The target is a nonstructural protein from Dulem virus 197, possibly a single domain of it.

Target sequence: MTIFAIYDLKAKKFVSYYVVDNTADFIRSIVSLVNSGKEENNLVKYSDEFELYKIGVIDSIDGSISALHELVGLLSDFRGAVAHV

Starting nanobody, numbered sequentially like the target: QVQLQESGGGLVQAGGSLRLSCAASGRSLSYYSAGWFRQAPGKEREFVATVGRLSNNPVYADFVKGRFTLSRDNAKNMVYLQMNSLKPEDTAVYYCGATLFRGAVSDPDDILYWGQGTQVTVSS

Predicted starting complex, target first:
Amino acid sequence: MTIFAIYDLKAKKFVSYYVVDNTADFIRSIVSLVNSGKEENNLVKYSDEFELYKIGVIDSIDGSISALHELVGLLSDFRGAVAHV
Amino acid sequence: QVQLQESGGGLVQAGGSLRLSCAASGRSLSYYSAGWFRQAPGKEREFVATVGRLSNNPVYADFVKGRFTLSRDNAKNMVYLQMNSLKPEDTAVYYCGATLFRGAVSDPDDILYWGQGTQVTVSS
């Protein structure tokens, strides 16, 4: 399992955490959110003020957690990621 | 959805060279970090080389550094892998991969879109 987190650049702290089995499905859900037009959600309205990080991996056999600090990108990086064809 | 198609695989003698090509369609590769992974029979898919979507500096696995060169041509919507000094242990199916991560990735689980693969066989 993989741990993702949202970093608030203005507050200078992590504000949300996600534990996921499938990275591709998770990234697709973030792309959908950012492109949803749901401006009542601060992650959508202020998408250029939030970063997505990969911060850990959980071993499914022994439950151990390995820490990471990998920047995936700004949430605004995902605007227009959906393509036709 | 970006669609990826590899070509350029084949049979080559040890010490020889091949150039793999990955043609992207559906969306510009400029939106993606992209590169190459490989899978030998009975093994997990492993990192070979990737480049971040805004970078000209690929990252290579230790075993291929110096022998392989990844290049990207966004105008042609192509990613290439020039493979020189091939060894029998380089025999595998080679996959083109793309992701929305900003930087180069080495974990196959971070790849969002895969090609179908192209077989490379290196004979001694």

Every structure and effect on binding described here is a computed estimate, and none has been measured.

Adding D110V to the binder should make binding much weaker. In the starting design, our first incumbent, D110 of CDR3 forms a salt bridge with K54 on a target strand, although it also lies near the target's like-charged E70. Valine cannot pair with lysine, and the variant has no reliable predicted placement on the target.

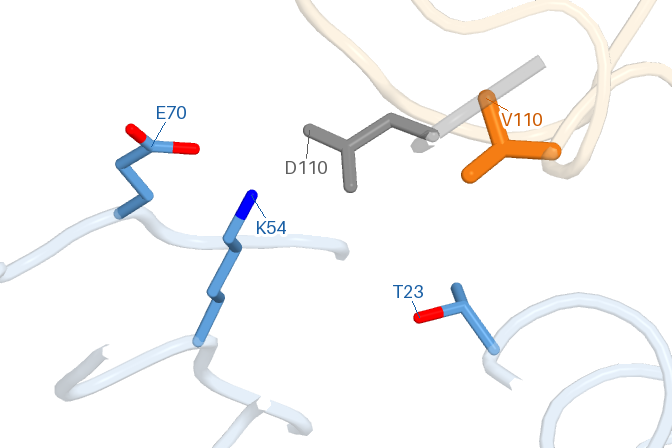
D110V beside target T23, K54 and E70, with the old side chain gray, the new one orange and target residues blue. Each close-up shows one of several predicted models, with close polar atoms joined by dashes; some don't hold up in repeat predictions, and the text doesn't count them.

The binder with D110Q should bind far less avidly than the incumbent. Glutamine keeps the position polar but removes its charge, and again the binding geometry is uncertain. The two substitutions together suggest that the charge pair with target K54 outweighs any repulsion from E70.

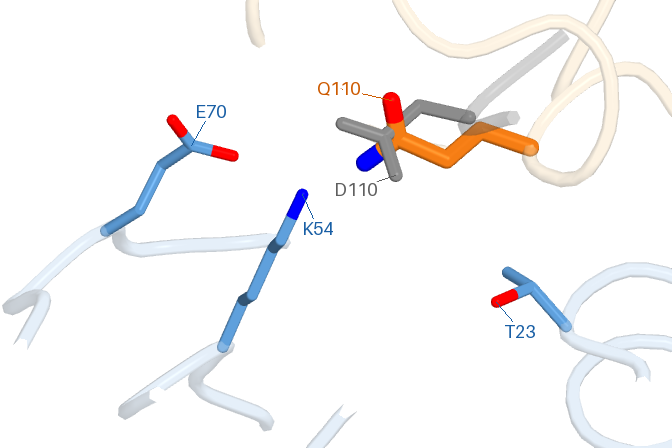
D110Q with target T23, K54 and E70.

The complex bearing L100W/F101I/D109H is likely much looser than the incumbent's. In CDR3, L100 rests against target F78 and A81, F101 lies against target T23, I27 and V72, and D109 only grazes T23. Two hydrophobic contacts are reshaped at once and no dependable pose emerges, so we cannot apportion the loss.

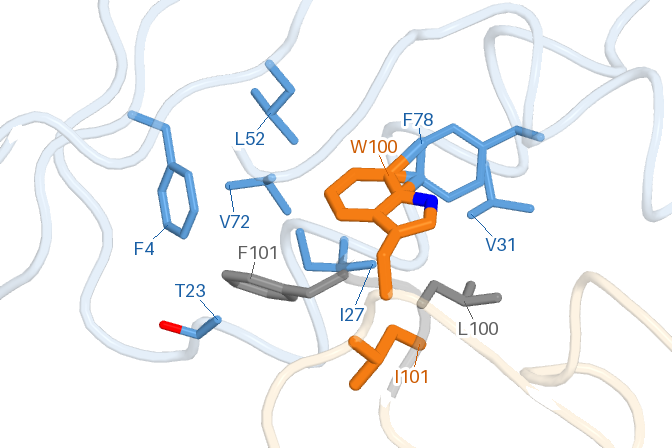
L100W and F101I among target T23, I27, V72 and F78.

Should F101T be made, predicted recognition of the target deteriorates sharply. The binder's phenyl ring spans the target's helical T23 and I27 and its strand residue V72. Threonine is probably too short and polar to cover this largely nonpolar patch, and the variant cannot be placed with confidence.

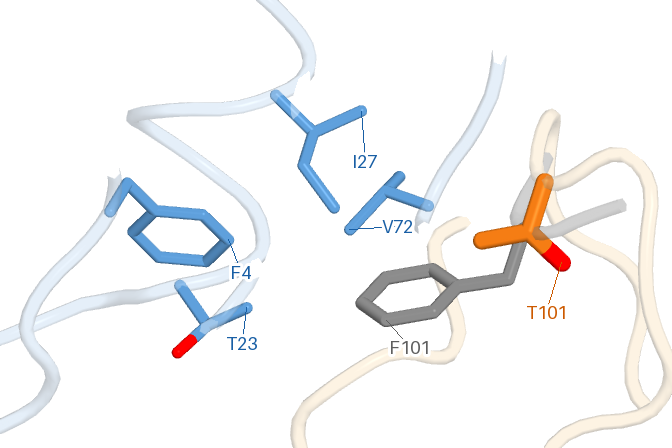
F101T with target F4, T23, I27 and V72.

As long as G26D/R53K/L112M is included, the binder is expected to outbind the incumbent by a wide margin. In CDR1, G26 brushes target H84, whereas D26 makes no lasting contact. In CDR2, K53 gives up the salt bridge that R53 made with target D77. In CDR3, M112 lies against target A24 and I27, just as leucine did. Flexible methionine may fit that helix better, but these contacts do not explain the gain, and no substitution can be credited alone. All three are carried forward in the new incumbent.

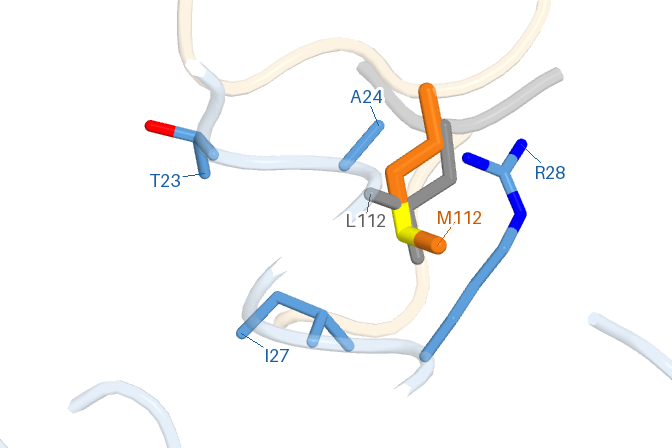
L112M beside target T23, A24, I27 and R28.

The predicted verdict on Y32G is greatly reduced binding. In the incumbent, Y32 of CDR1 leans on H84 near the target's C terminus and hydrogen-bonds to its backbone. Glycine keeps neither interaction, and its flexibility may also loosen the loop.

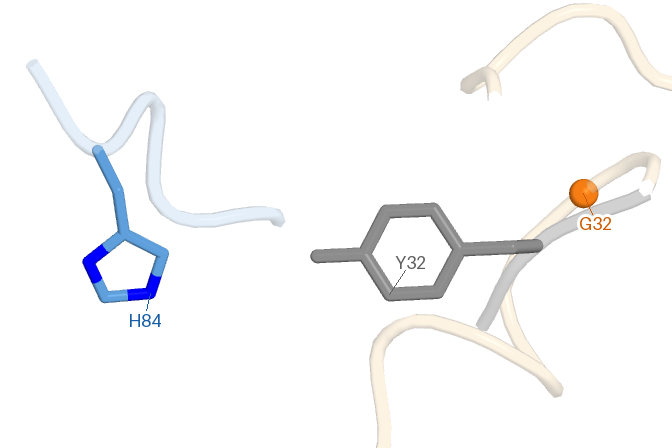
Y32G beside target H84.

Adding F101K/R102K/D109A should weaken binding severely. Binder R102 normally forms a salt bridge with target D77 and a main-chain hydrogen bond with target V72, while D109 hardly touches the target. Lysine retains the charge at 102 but brings a charge to the nonpolar patch at 101. That is a plausible cause, though with three changes and no trustworthy pose it remains a guess.

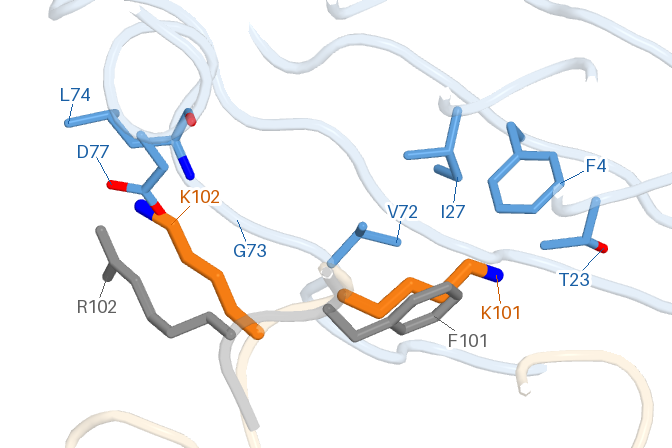
F101K and R102K, laid onto the earlier design's pose, with target T23, I27, V72 and D77.

The binder with R102E/D107S/D110R should bind much less avidly than the incumbent. This design disrupts three salt bridges: binder R102 with target D77, and binder D107 and D110 with target K54. Two charges are reversed and one is removed, which presumably spoils the electrostatic match. No definite pose is found, and the individual costs cannot be separated.

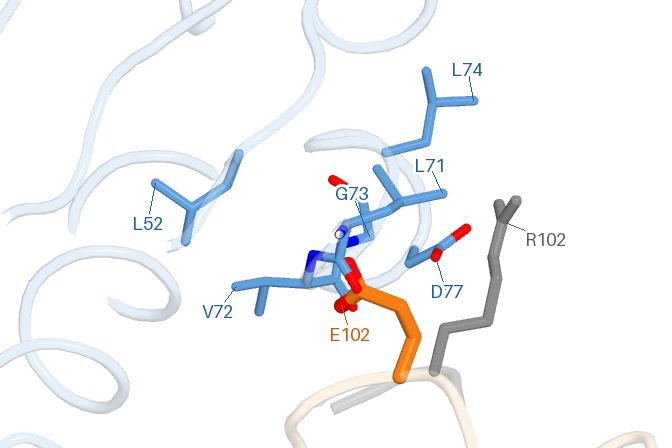
R102E, laid onto the earlier design's pose, near target L71, V72 and D77.

The complex bearing F101V is likely far looser than the incumbent's. Valine has threonine's shape without its hydroxyl, yet it too leaves the binder without a convincing placement. Hydrophobicity alone seems insufficient here, and covering target T23, I27 and V72 probably takes the ring's reach.

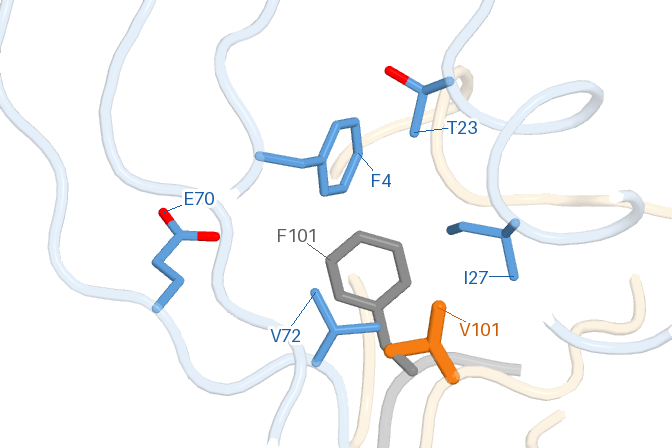
F101V with target T23, I27, E70 and V72.

Should D107R be made, recognition is predicted to deteriorate markedly. The CDR3 aspartate pairs with target K54, and arginine puts a positive charge beside that same lysine. Exchanging attraction for repulsion is the likely explanation.

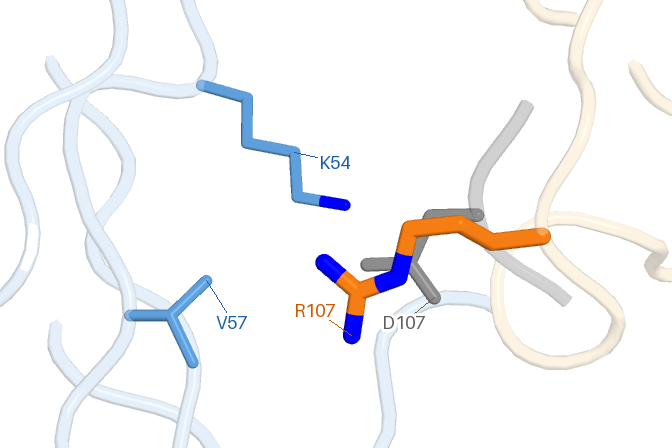
D107R near target K54 and V57.

With R27I/Y31W/R102Y included, the binder should underperform the incumbent. In CDR1, R27 lies along target A83 and H84 and hydrogen-bonds to the A83 backbone, while isoleucine there makes no stable contact. Binder residue 31 trades target H84 for G80. Binder Y102 keeps the main-chain bond to target V72 and meets L71, but loses the salt bridge with D77. Binder L100 and F101 also pick up target A81 and K54, respectively, yet the new contacts apparently do not repay the lost ones.

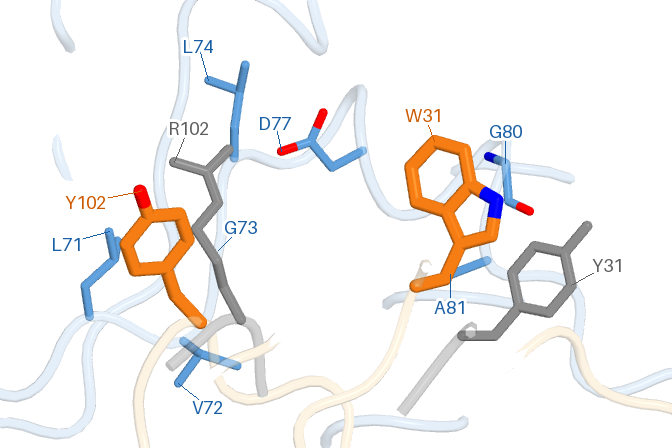
R102Y and Y31W with target L71, V72, D77 and G80.

The computed verdict on M112V is strongly reduced binding. Like methionine, the binder's valine touches target A24 and I27, and it adds contact with R28, including a hydrogen bond through its own backbone. The contacts do not account for this result. Notice that a design can gain interactions and still fare worse.

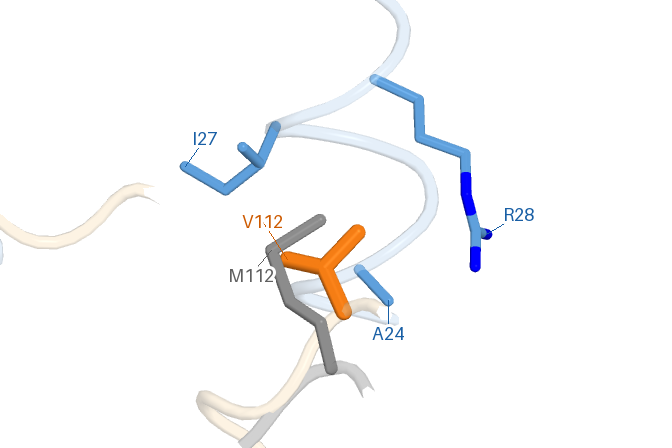
M112V against target A24, I27 and R28.

Adding R27N/Y31P/D107L should make binding much weaker. Binder N27 and P31 lose the hold that arginine and tyrosine had on target A83 and H84. Binder L107 forfeits the salt bridge and only skims target K54, although F101 now reaches that lysine. Both CDR1 and CDR3 give something up, so neither can be singled out.

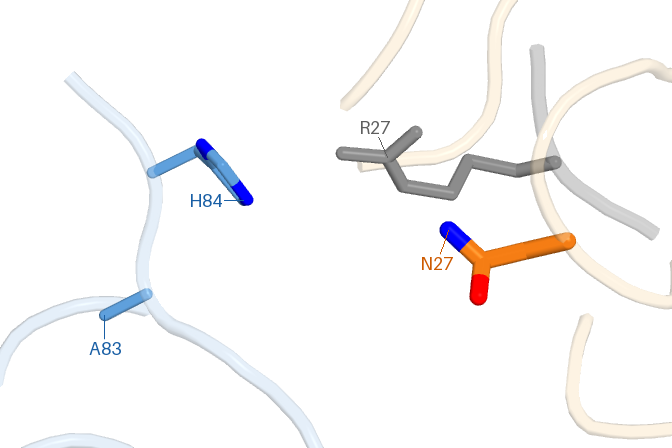
R27N near target A83 and H84.

The binder with R102F should bind far less avidly than the incumbent. The main-chain bond to target V72 survives, and binder L100 gains contact with target H84. However, a nonpolar ring now rests against target D77 in place of a salt bridge. Since only one residue changes, this is good evidence that the arginine side chain matters, probably by complementing that carboxylate.

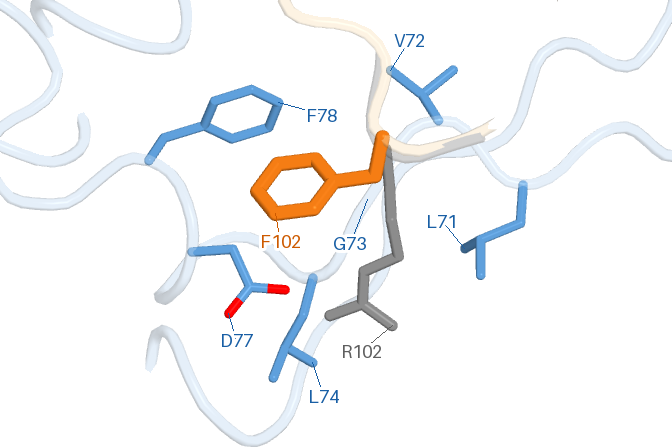
R102F with target L71, V72, D77 and F78.

The complex bearing L100I/M112L/Y113R is likely much looser than the incumbent's. Binder L100 and M112 both touch target I27 in the incumbent, while Y113 lies against target V85 and hydrogen-bonds to the backbone of H84 and V85. The variant has no well-defined pose. Losing the tyrosine may contribute, but with three changes we cannot tell, nor can we judge the return to leucine at 112.

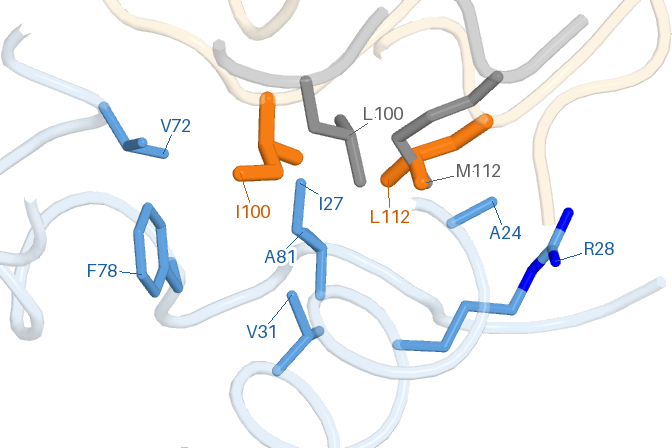
L100I and M112L among target A24, I27, R28 and V31.

Should D107F be made, predicted recognition of the target improves. The salt bridge to target K54 disappears, and the ring instead settles against L68 in a target loop and E70 on the adjoining strand. Binder F101 also gains contact with E70. This added packing seems worth more than the charge pair, perhaps because binder D110 is still available to K54. The substitution is carried forward, and this design becomes the incumbent.

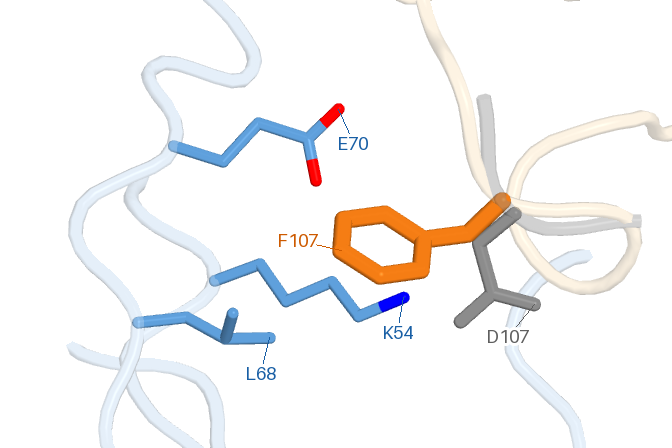
D107F with target K54, L68 and E70.

As long as F101I is included, the binder should fall far behind the incumbent. Isoleucine keeps target I27 and V72 but loses T23 and E70, and the binder shifts. Its L100 meets target F78, its R102 meets L71, and its D109 forms a main-chain bond with A24. Meanwhile, binder R27 and Y31 release target A83 and H84. The ring thus appears to help position the whole interface, which none of the three beta-branched replacements manages.

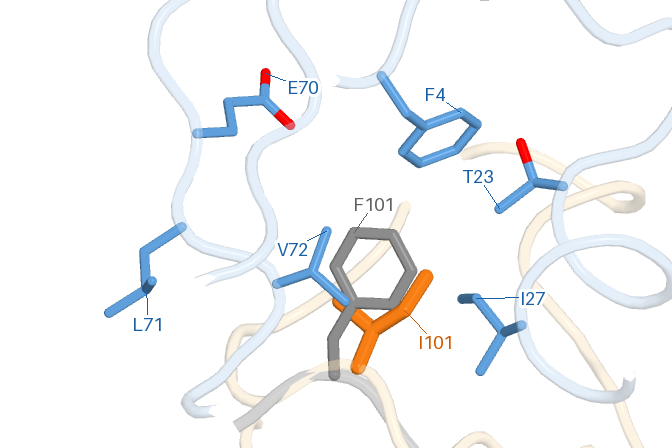
F101I with target T23, I27, E70 and V72.

The best design overall carries G26D/R53K/D107F/L112M. It has a confidently modelled interface and is predicted to bind far better than the starting nanobody.

Final sequence: QVQLQESGGGLVQAGGSLRLSCAASDRSLSYYSAGWFRQAPGKEREFVATVGKLSNNPVYADFVKGRFTLSRDNAKNMVYLQMNSLKPEDTAVYYCGATLFRGAVSFPDDIMYWGQGTQVTVSS

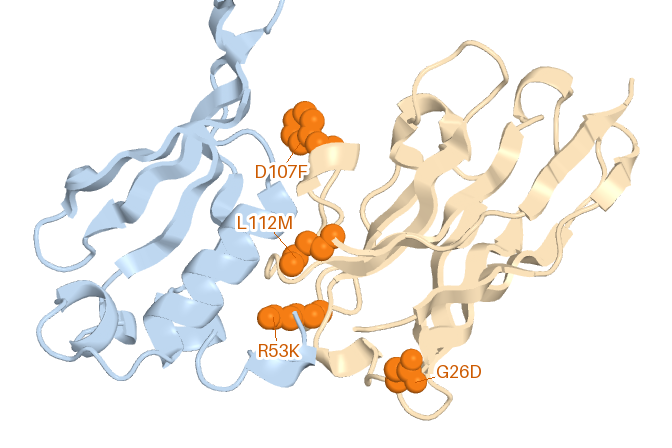
The whole final complex, with the target pale blue, the binder pale orange and the side chains that differ from the start as orange spheres.

Against this target, the predictions favor a CDR3 that combines broad nonpolar surfaces with well-placed charges. Binder position 101 wants phenylalanine, spanning target T23, I27, E70 and V72, and position 107 benefits from another against target L68 and E70. Arginine at binder 102 complements target D77 while its backbone bonds to V72, and aspartate at binder 110 pairs with target K54. Methionine at binder 112 suits the target helix at A24 and I27, with binder L100 alongside. At the target's C terminus, binder Y32 is favored for holding H84. Binder R27, Y31 and Y113 also engage target A83 to V85, though they were changed only in combination.

The predictions argue against smaller, branched side chains at binder 101, valine at 112, glycine at 32, uncharged replacements at 102 or 110, and a positive charge at 107 beside target K54. Salt bridges deserve individual judgment: those from binder 102 and 110 appear important, while those from 53 and 107 are absent from the best design.